# A nanobody against methylated-DNA--protein-cysteine methyltransferase

The target, methylated-DNA--protein-cysteine methyltransferase from Eubacteriales: MSRTEETFTGYIDTPIGLLEIKGTKKEIVSVSFTDKKSKTSCLSEEVEKCRKELKEYFEGKRHNFTCKIRLEGTDFQKKVWQELLNIGYGEVASYKEVACKIGKDNACRAVGNANNKNKISIIVPCHRVVGAGGELTGYAAGLWRKKWLLDHEKKHINAF

The starting nanobody: EVQLVESGGGVVQPGGSLRLSCAASGSSVSDTMLAWYRQAPGKQRELVALIMFEDSIWSADSVKGRFTISRVNAKDTVYLQMNSLRPEDTALYYCYMMKLDSGRFYDYWGQGTLVTVSS

Predicted structure:
């Protein structure tokens, strides 16, 4: 059995805080906001790719990510997170719409819980899921960051 | 009504300095997120510097070490100190404020102040 998979850690300063990127040689496993750098480690090619793509995202120059991700969670969580990847840059979906698309149209609260347990911020776009009237109701990194990300995307999708 | 009014723009030689001001009326700047954006001719508006609710600051790589954002809550004013100015810093500079009020987020933008860096 595998005891320890080698992990790599990178950091990026963003307008809304410090992001920590964790991955393997081949896949990103987490992207999260953090208060300070807790580790110094070698970057893998995939972690460095992710760091570059996130930098481009915050500069308004990238709408889609190409770094490879690994979704780790329950089957239900992975279904939710996989459906989030279908929500486009500058778009939003309701919790009900996500629940319906995964075949669980009565599961809005459970979708919200899974959304809040997303481990790969921004790349798995949990910030794009909103209430039925557009209200912002949950984000692990704080609602002001969710609002900032939505505004950022809206600004750069229609740069005229 | 909340209004943001920028001032301090002008024409300056390369290597010079300017201090932009943004005065808020109808709102305090405490407990807000404030930013300066700029837009050069033919370019998209870009974020230059940001000060978070708890006074943590961030600056874009293109201006890091040269521009510093700050605020003075007693004056309801946010500043952008711009040093070592370069021709590529020429742009219309906009003040931005994000405010949480009664459970809703509100965005406010100034009209902009022009900075021209030319020899």

The site joins two parts of the target. One runs from Asp13 and Thr14 on a strand into a loop carrying Pro15 and Ile16. The other is helical, with nonpolar Leu143, Trp144 and Trp148 beside charged Lys147 and Asp151. The binder's CDR2 loop mostly faces the first, and CDR1 and CDR3 face the second.

All structures and binding effects here are computed, not measured, and may be mistaken. Substitutions are always in the binder, and numbering is sequential along each chain, with no antibody scheme.

## CDR3 and the helical face

Trial 1 combines Phe53Tyr and Phe105Met. Phe53 rests against target Trp144, while Phe105 lies among target Leu136, Leu143, Trp144 and Lys147. The result is a predicted loss against the starting design. The variant cannot be placed reliably, so its contacts are unknown, and either change could be responsible.

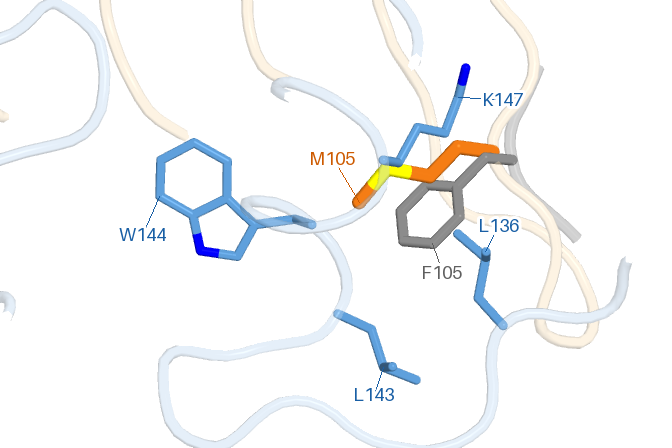
Phe105Met laid onto the earlier pose, with the old side chain gray, the new one orange, and target Leu136, Leu143, Trp144 and Lys147 blue. Here and below, any dashes link polar atoms that lie close in one sampled model; the description keeps to bonds found in a majority of the models.

Trial 2 makes Phe105Asn in that same patch, along with Tyr106His, whose tyrosine has no lasting target contact. Computed binding goes down sharply, and no dependable pose emerges. A small polar amide is probably a poor replacement for a ring among largely nonpolar neighbors.

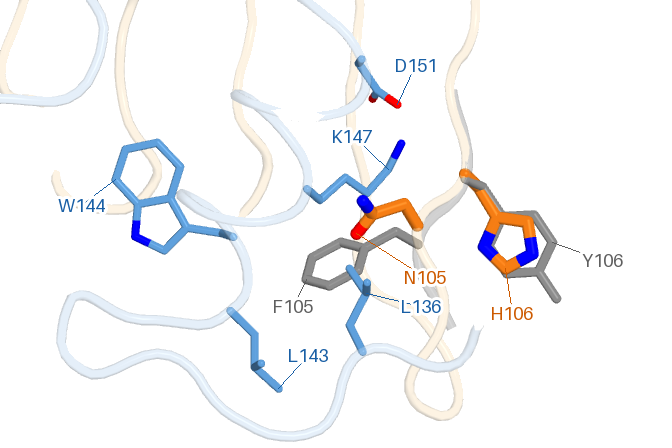
Phe105Asn and Tyr106His laid onto the earlier pose, near target Leu143, Trp144, Lys147 and Asp151.

Trial 3 pairs Tyr106His with Tyr96Phe, where the tyrosine only grazes target Asp151. Predicted binding is essentially unchanged, and the start remains the running best. Neither new residue holds a steady contact. This tolerance suggests that Asn105 is the greater problem in trial 2.

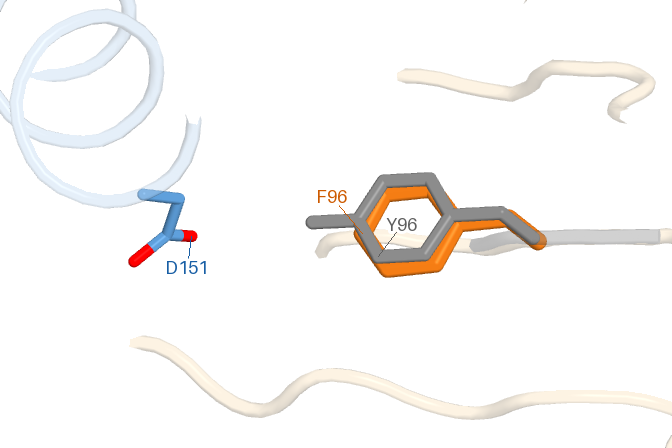
Tyr96Phe beside target Asp151.

Trial 4 introduces Met98Leu and Phe105Leu, replacing side chains that both touch target Trp144 and Lys147. The modelled interaction gets much weaker, with no trustworthy placement. Leucine keeps both positions nonpolar, so shape and reach probably matter at one or both.

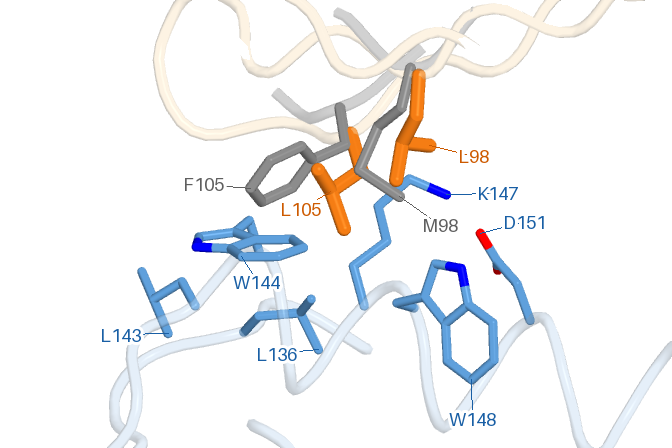
Met98Leu and Phe105Leu laid onto the earlier pose, near target Leu143, Trp144, Lys147 and Trp148.

Trial 5 makes Leu50Pro and Asp107Arg. Leu50 touches target Pro15, and Asp107 forms a salt bridge with target Lys147 while lying near the similarly charged target Asp151. A large predicted loss follows, and the pose is uncertain. Arginine may repel the lysine, and proline may distort the binder's backbone.

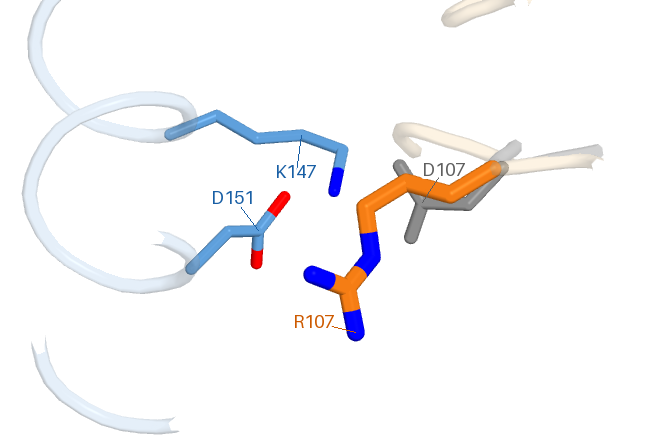
Asp107Arg laid onto the earlier pose, with target Lys147 and Asp151.

Trial 6 combines Tyr106Phe, at a position without a steady partner, with Asp107Gly, at the bridge to target Lys147. Computed binding goes far down, leaving no convincing pose. Glycine cannot supply a salt bridge and may loosen CDR3, though its effect is not isolated.

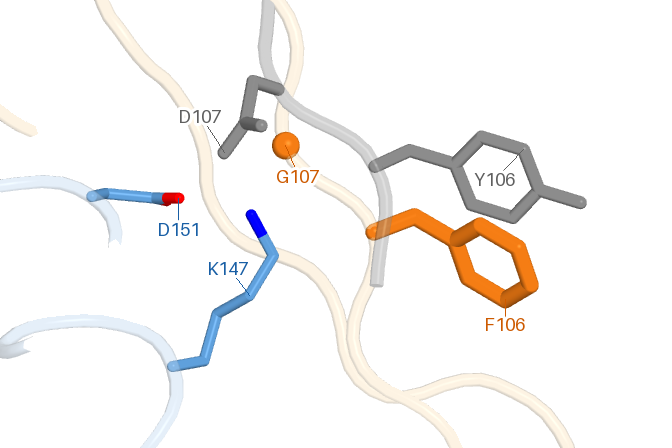
Asp107Gly and Tyr106Phe with target Lys147 and Asp151.

## Around target Trp144 and Pro15

Trial 7 changes only CDR1, with Met33Leu. The methionine lies against target Trp148. This brings a predicted gain, and Leu33 enters the running best. The leucine touches target Trp144 instead, while binder Phe105 loses contact with target Leu136. A shorter, branched side chain may fit this aromatic surface more snugly.

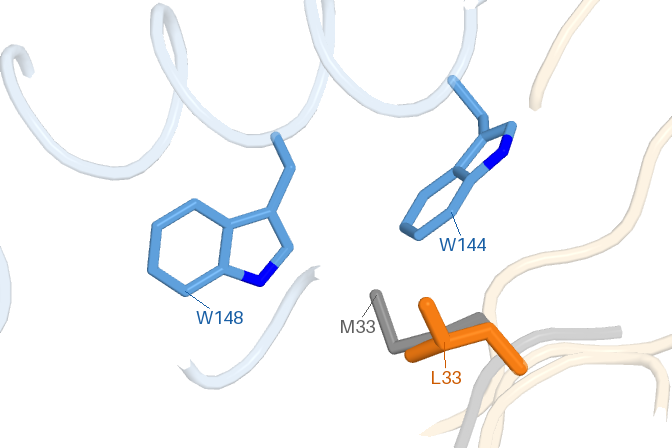
Met33Leu with target Trp144 and Trp148.

Trial 8 tests Trp58Met and Phe105Leu. Trp58 covers target Thr14 and Pro15, and Phe105 meets target Leu143, Trp144 and Lys147. The modelled interaction becomes far weaker, and the binder has no clear placement. Removing a broad ring from each part of the site plausibly costs close packing.

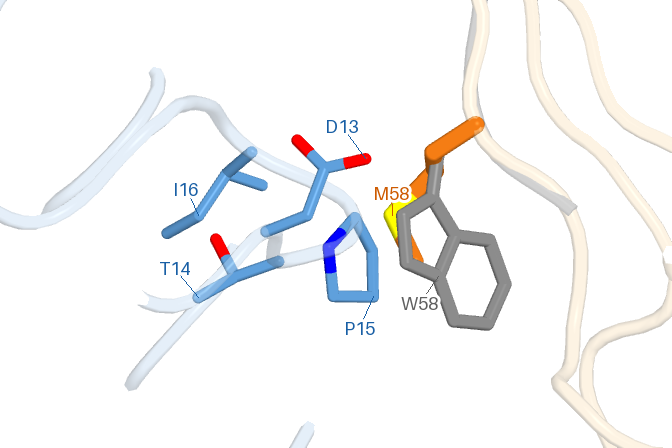
Trp58Met laid onto the earlier pose, with target Asp13, Thr14, Pro15 and Ile16.

Trial 9 joins Met98Leu with Asp107Tyr. Met98 now touches target Lys147 and Trp148, and Asp107 pairs with that same lysine. The predicted loss is large, with no reliable pose. Tyrosine offers the lysine no negative charge, a possible cause, but Met98Leu also appears in trial 4 and could contribute.

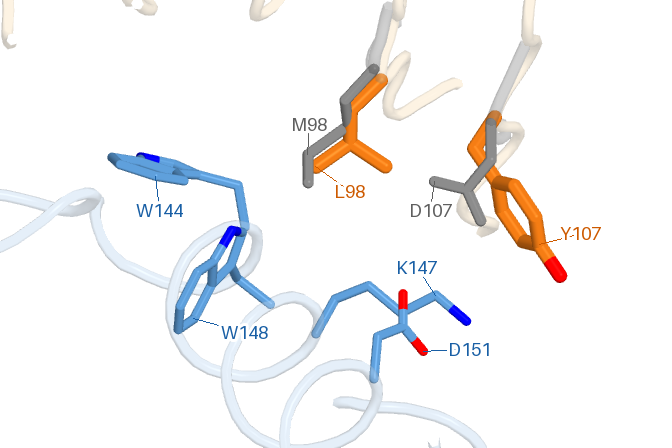
Met98Leu and Asp107Tyr with target Trp144, Lys147, Trp148 and Asp151.

Trial 10 makes Met52Asn and Asp101Ser. Met52 touches target Ile16 and Trp144, whereas Asp101 has no consistent partner. Computed binding goes up, and both substitutions are carried forward. Asn52 keeps only the Trp144 contact, and Ser101 makes no steady contact. Binder Glu54 now meets target Trp144 and forms a salt bridge with target Arg145, while binder Phe105 regains target Leu136. The benefit may therefore be indirect, and neither substitution can claim it alone.

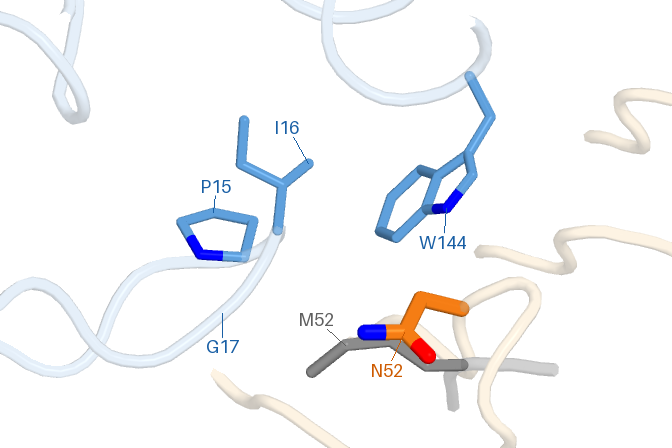
Met52Asn with target Pro15, Ile16, Gly17 and Trp144.

Trial 11 combines Leu33Arg and Phe105Met. Both old residues touch target Trp144, and Phe105 also meets target Leu136, Leu143 and Lys147. The modelled interaction weakens greatly, and the binder adopts a different pose. Arg33 hydrogen-bonds to the backbone of target Phe65, Thr66 and Cys67. Met105 touches target Lys68 and Ile69, with a backbone hydrogen bond to the lysine. Adding a charge and removing a ring probably spoil the original fit, and new hydrogen bonds elsewhere need not compensate.

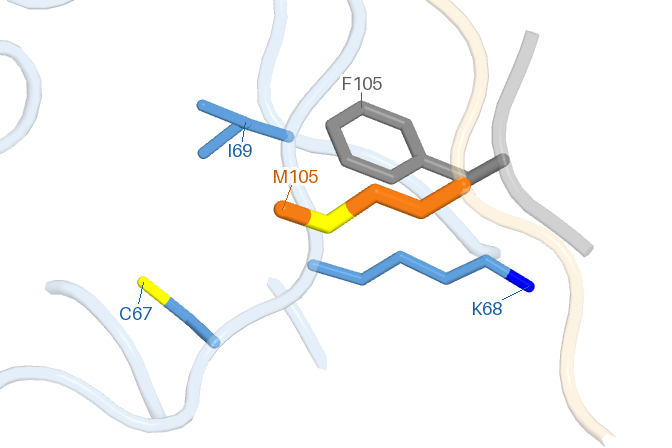
Phe105Met with the old binder laid onto the new pose, beside target Cys67, Lys68 and Ile69.

Trial 12 tests Phe53Tyr alone, adding a hydroxyl to a ring that rests on target Trp144. Computed binding goes down steeply. Tyr53 still touches that tryptophan, although binder Glu54 no longer does. The hydroxyl may be awkward to accommodate, but the contacts do not explain so large an effect.

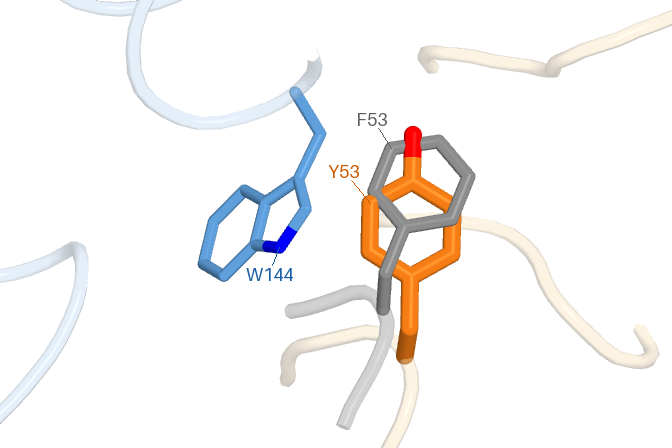
Phe53Tyr beside target Trp144.

Trial 13 makes Phe53Thr and Phe105Pro, replacing rings that both lie against target Trp144. The outcome is a large predicted loss, without a settled pose. Threonine offers less nonpolar surface and proline constrains the CDR3 backbone, so either could disrupt the fit.

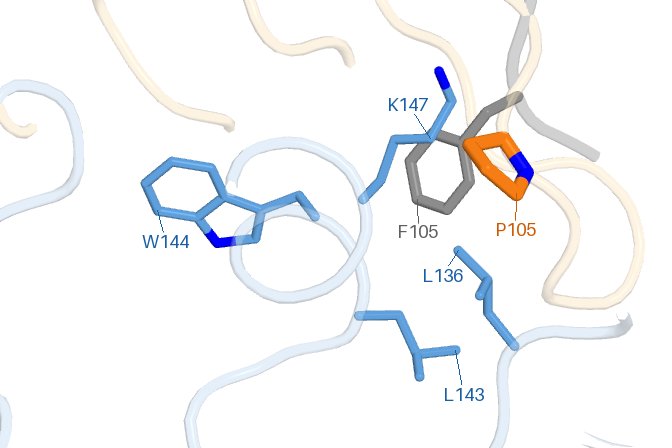
Phe105Pro with target Leu136, Leu143, Trp144 and Lys147.

## CDR2 and the target's Asp13 to Ile16 stretch

Trial 14 introduces Leu50Ile and Asn52Arg. Leu50 sits against target Pro15, and Asn52 against target Trp144. The modelled interaction gets stronger, and both substitutions join the running best. Ile50 keeps the proline contact. Arg52 forms a salt bridge with target Asp13, hydrogen-bonds to the backbone of target Thr14 and Pro15, and lies against target Ile16 and Trp144.

Meanwhile, binder Tyr37 loses its hydrogen bond to target Lys155, and binder Glu54 loses target Trp144 and Arg145. Arginine's long stem and charged tip plausibly outweigh these losses by linking both parts of the site, though Ile50 may also contribute.

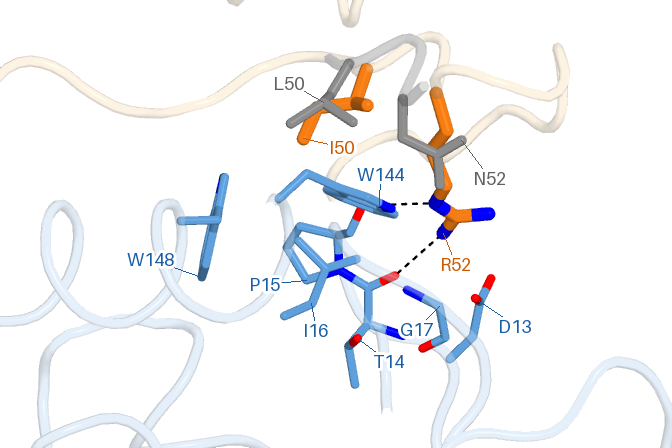
Asn52Arg and Leu50Ile with target Asp13, Thr14, Pro15, Ile16 and Trp144.

Trial 15 pairs Arg52Gln, at the center of that network, with Phe105Tyr, whose phenylalanine touches target Leu143, Trp144 and Lys147. Computed binding falls far below the running best, and no reliable pose is found. Glutamine lacks the charge to pair with target Asp13, and the added hydroxyl may suit the helical patch poorly.

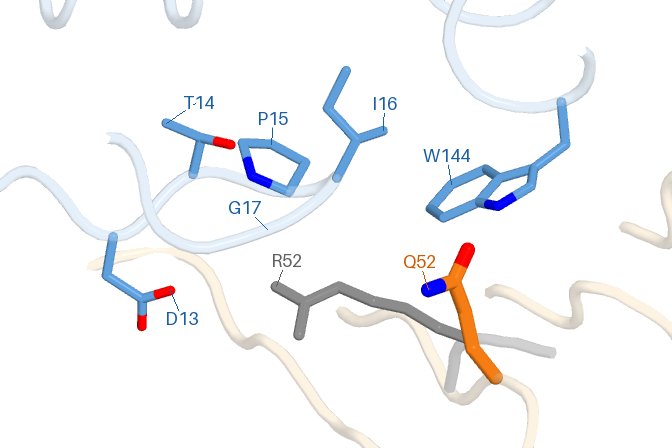
Arg52Gln laid onto the earlier pose, with target Asp13, Thr14, Pro15, Ile16 and Trp144.

## The whole interface

The overall best design comes from trial 14: EVQLVESGGGVVQPGGSLRLSCAASGSSVSDTLLAWYRQAPGKQRELVAIIRFEDSIWSADSVKGRFTISRVNAKDTVYLQMNSLRPEDTALYYCYMMKLSSGRFYDYWGQGTLVTVSS

It carries Met33Leu, Leu50Ile, Met52Arg (by way of asparagine) and Asp101Ser. Together they give a large predicted gain over the start, with a confidently modelled interface.

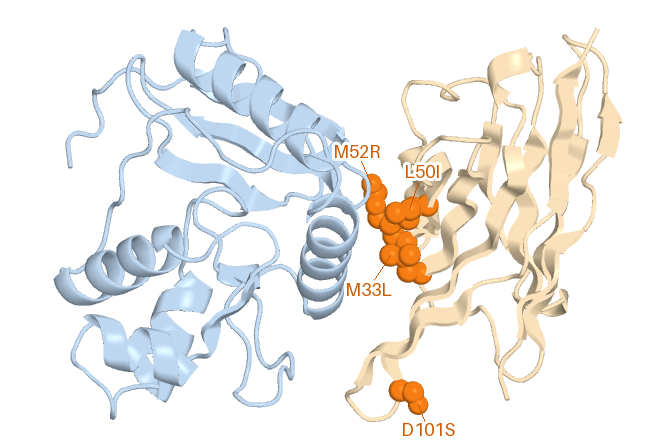
The final complex, with the target pale blue, the binder pale orange, and side chains that differ from the start as orange spheres.

On the helical face, the predictions favor well-fitted nonpolar side chains: binder Leu33, Phe53 and Phe105 around target Trp144, and binder Met98 against target Lys147 and Trp148. Target Pro15 is covered by binder Leu47, Ile50 and the broad ring of Trp58. The favored charges have opposite partners, with binder Arg52 meeting target Asp13 and binder Asp107 meeting target Lys147. Binder Asp61 also pairs with target Lys55, though it and binder Leu47 are untested.

The predictions argue most directly against tyrosine at binder position 53. Every replacement of binder Trp58, Met98, Phe105 or Asp107 also accompanies a predicted loss, as do proline at 50 and arginine at 33, but always alongside another substitution. On this evidence, the favored binder keeps its interface rings and its negative charge at 107, with leucine at 33 and a long, positive hydrogen-bond donor at 52.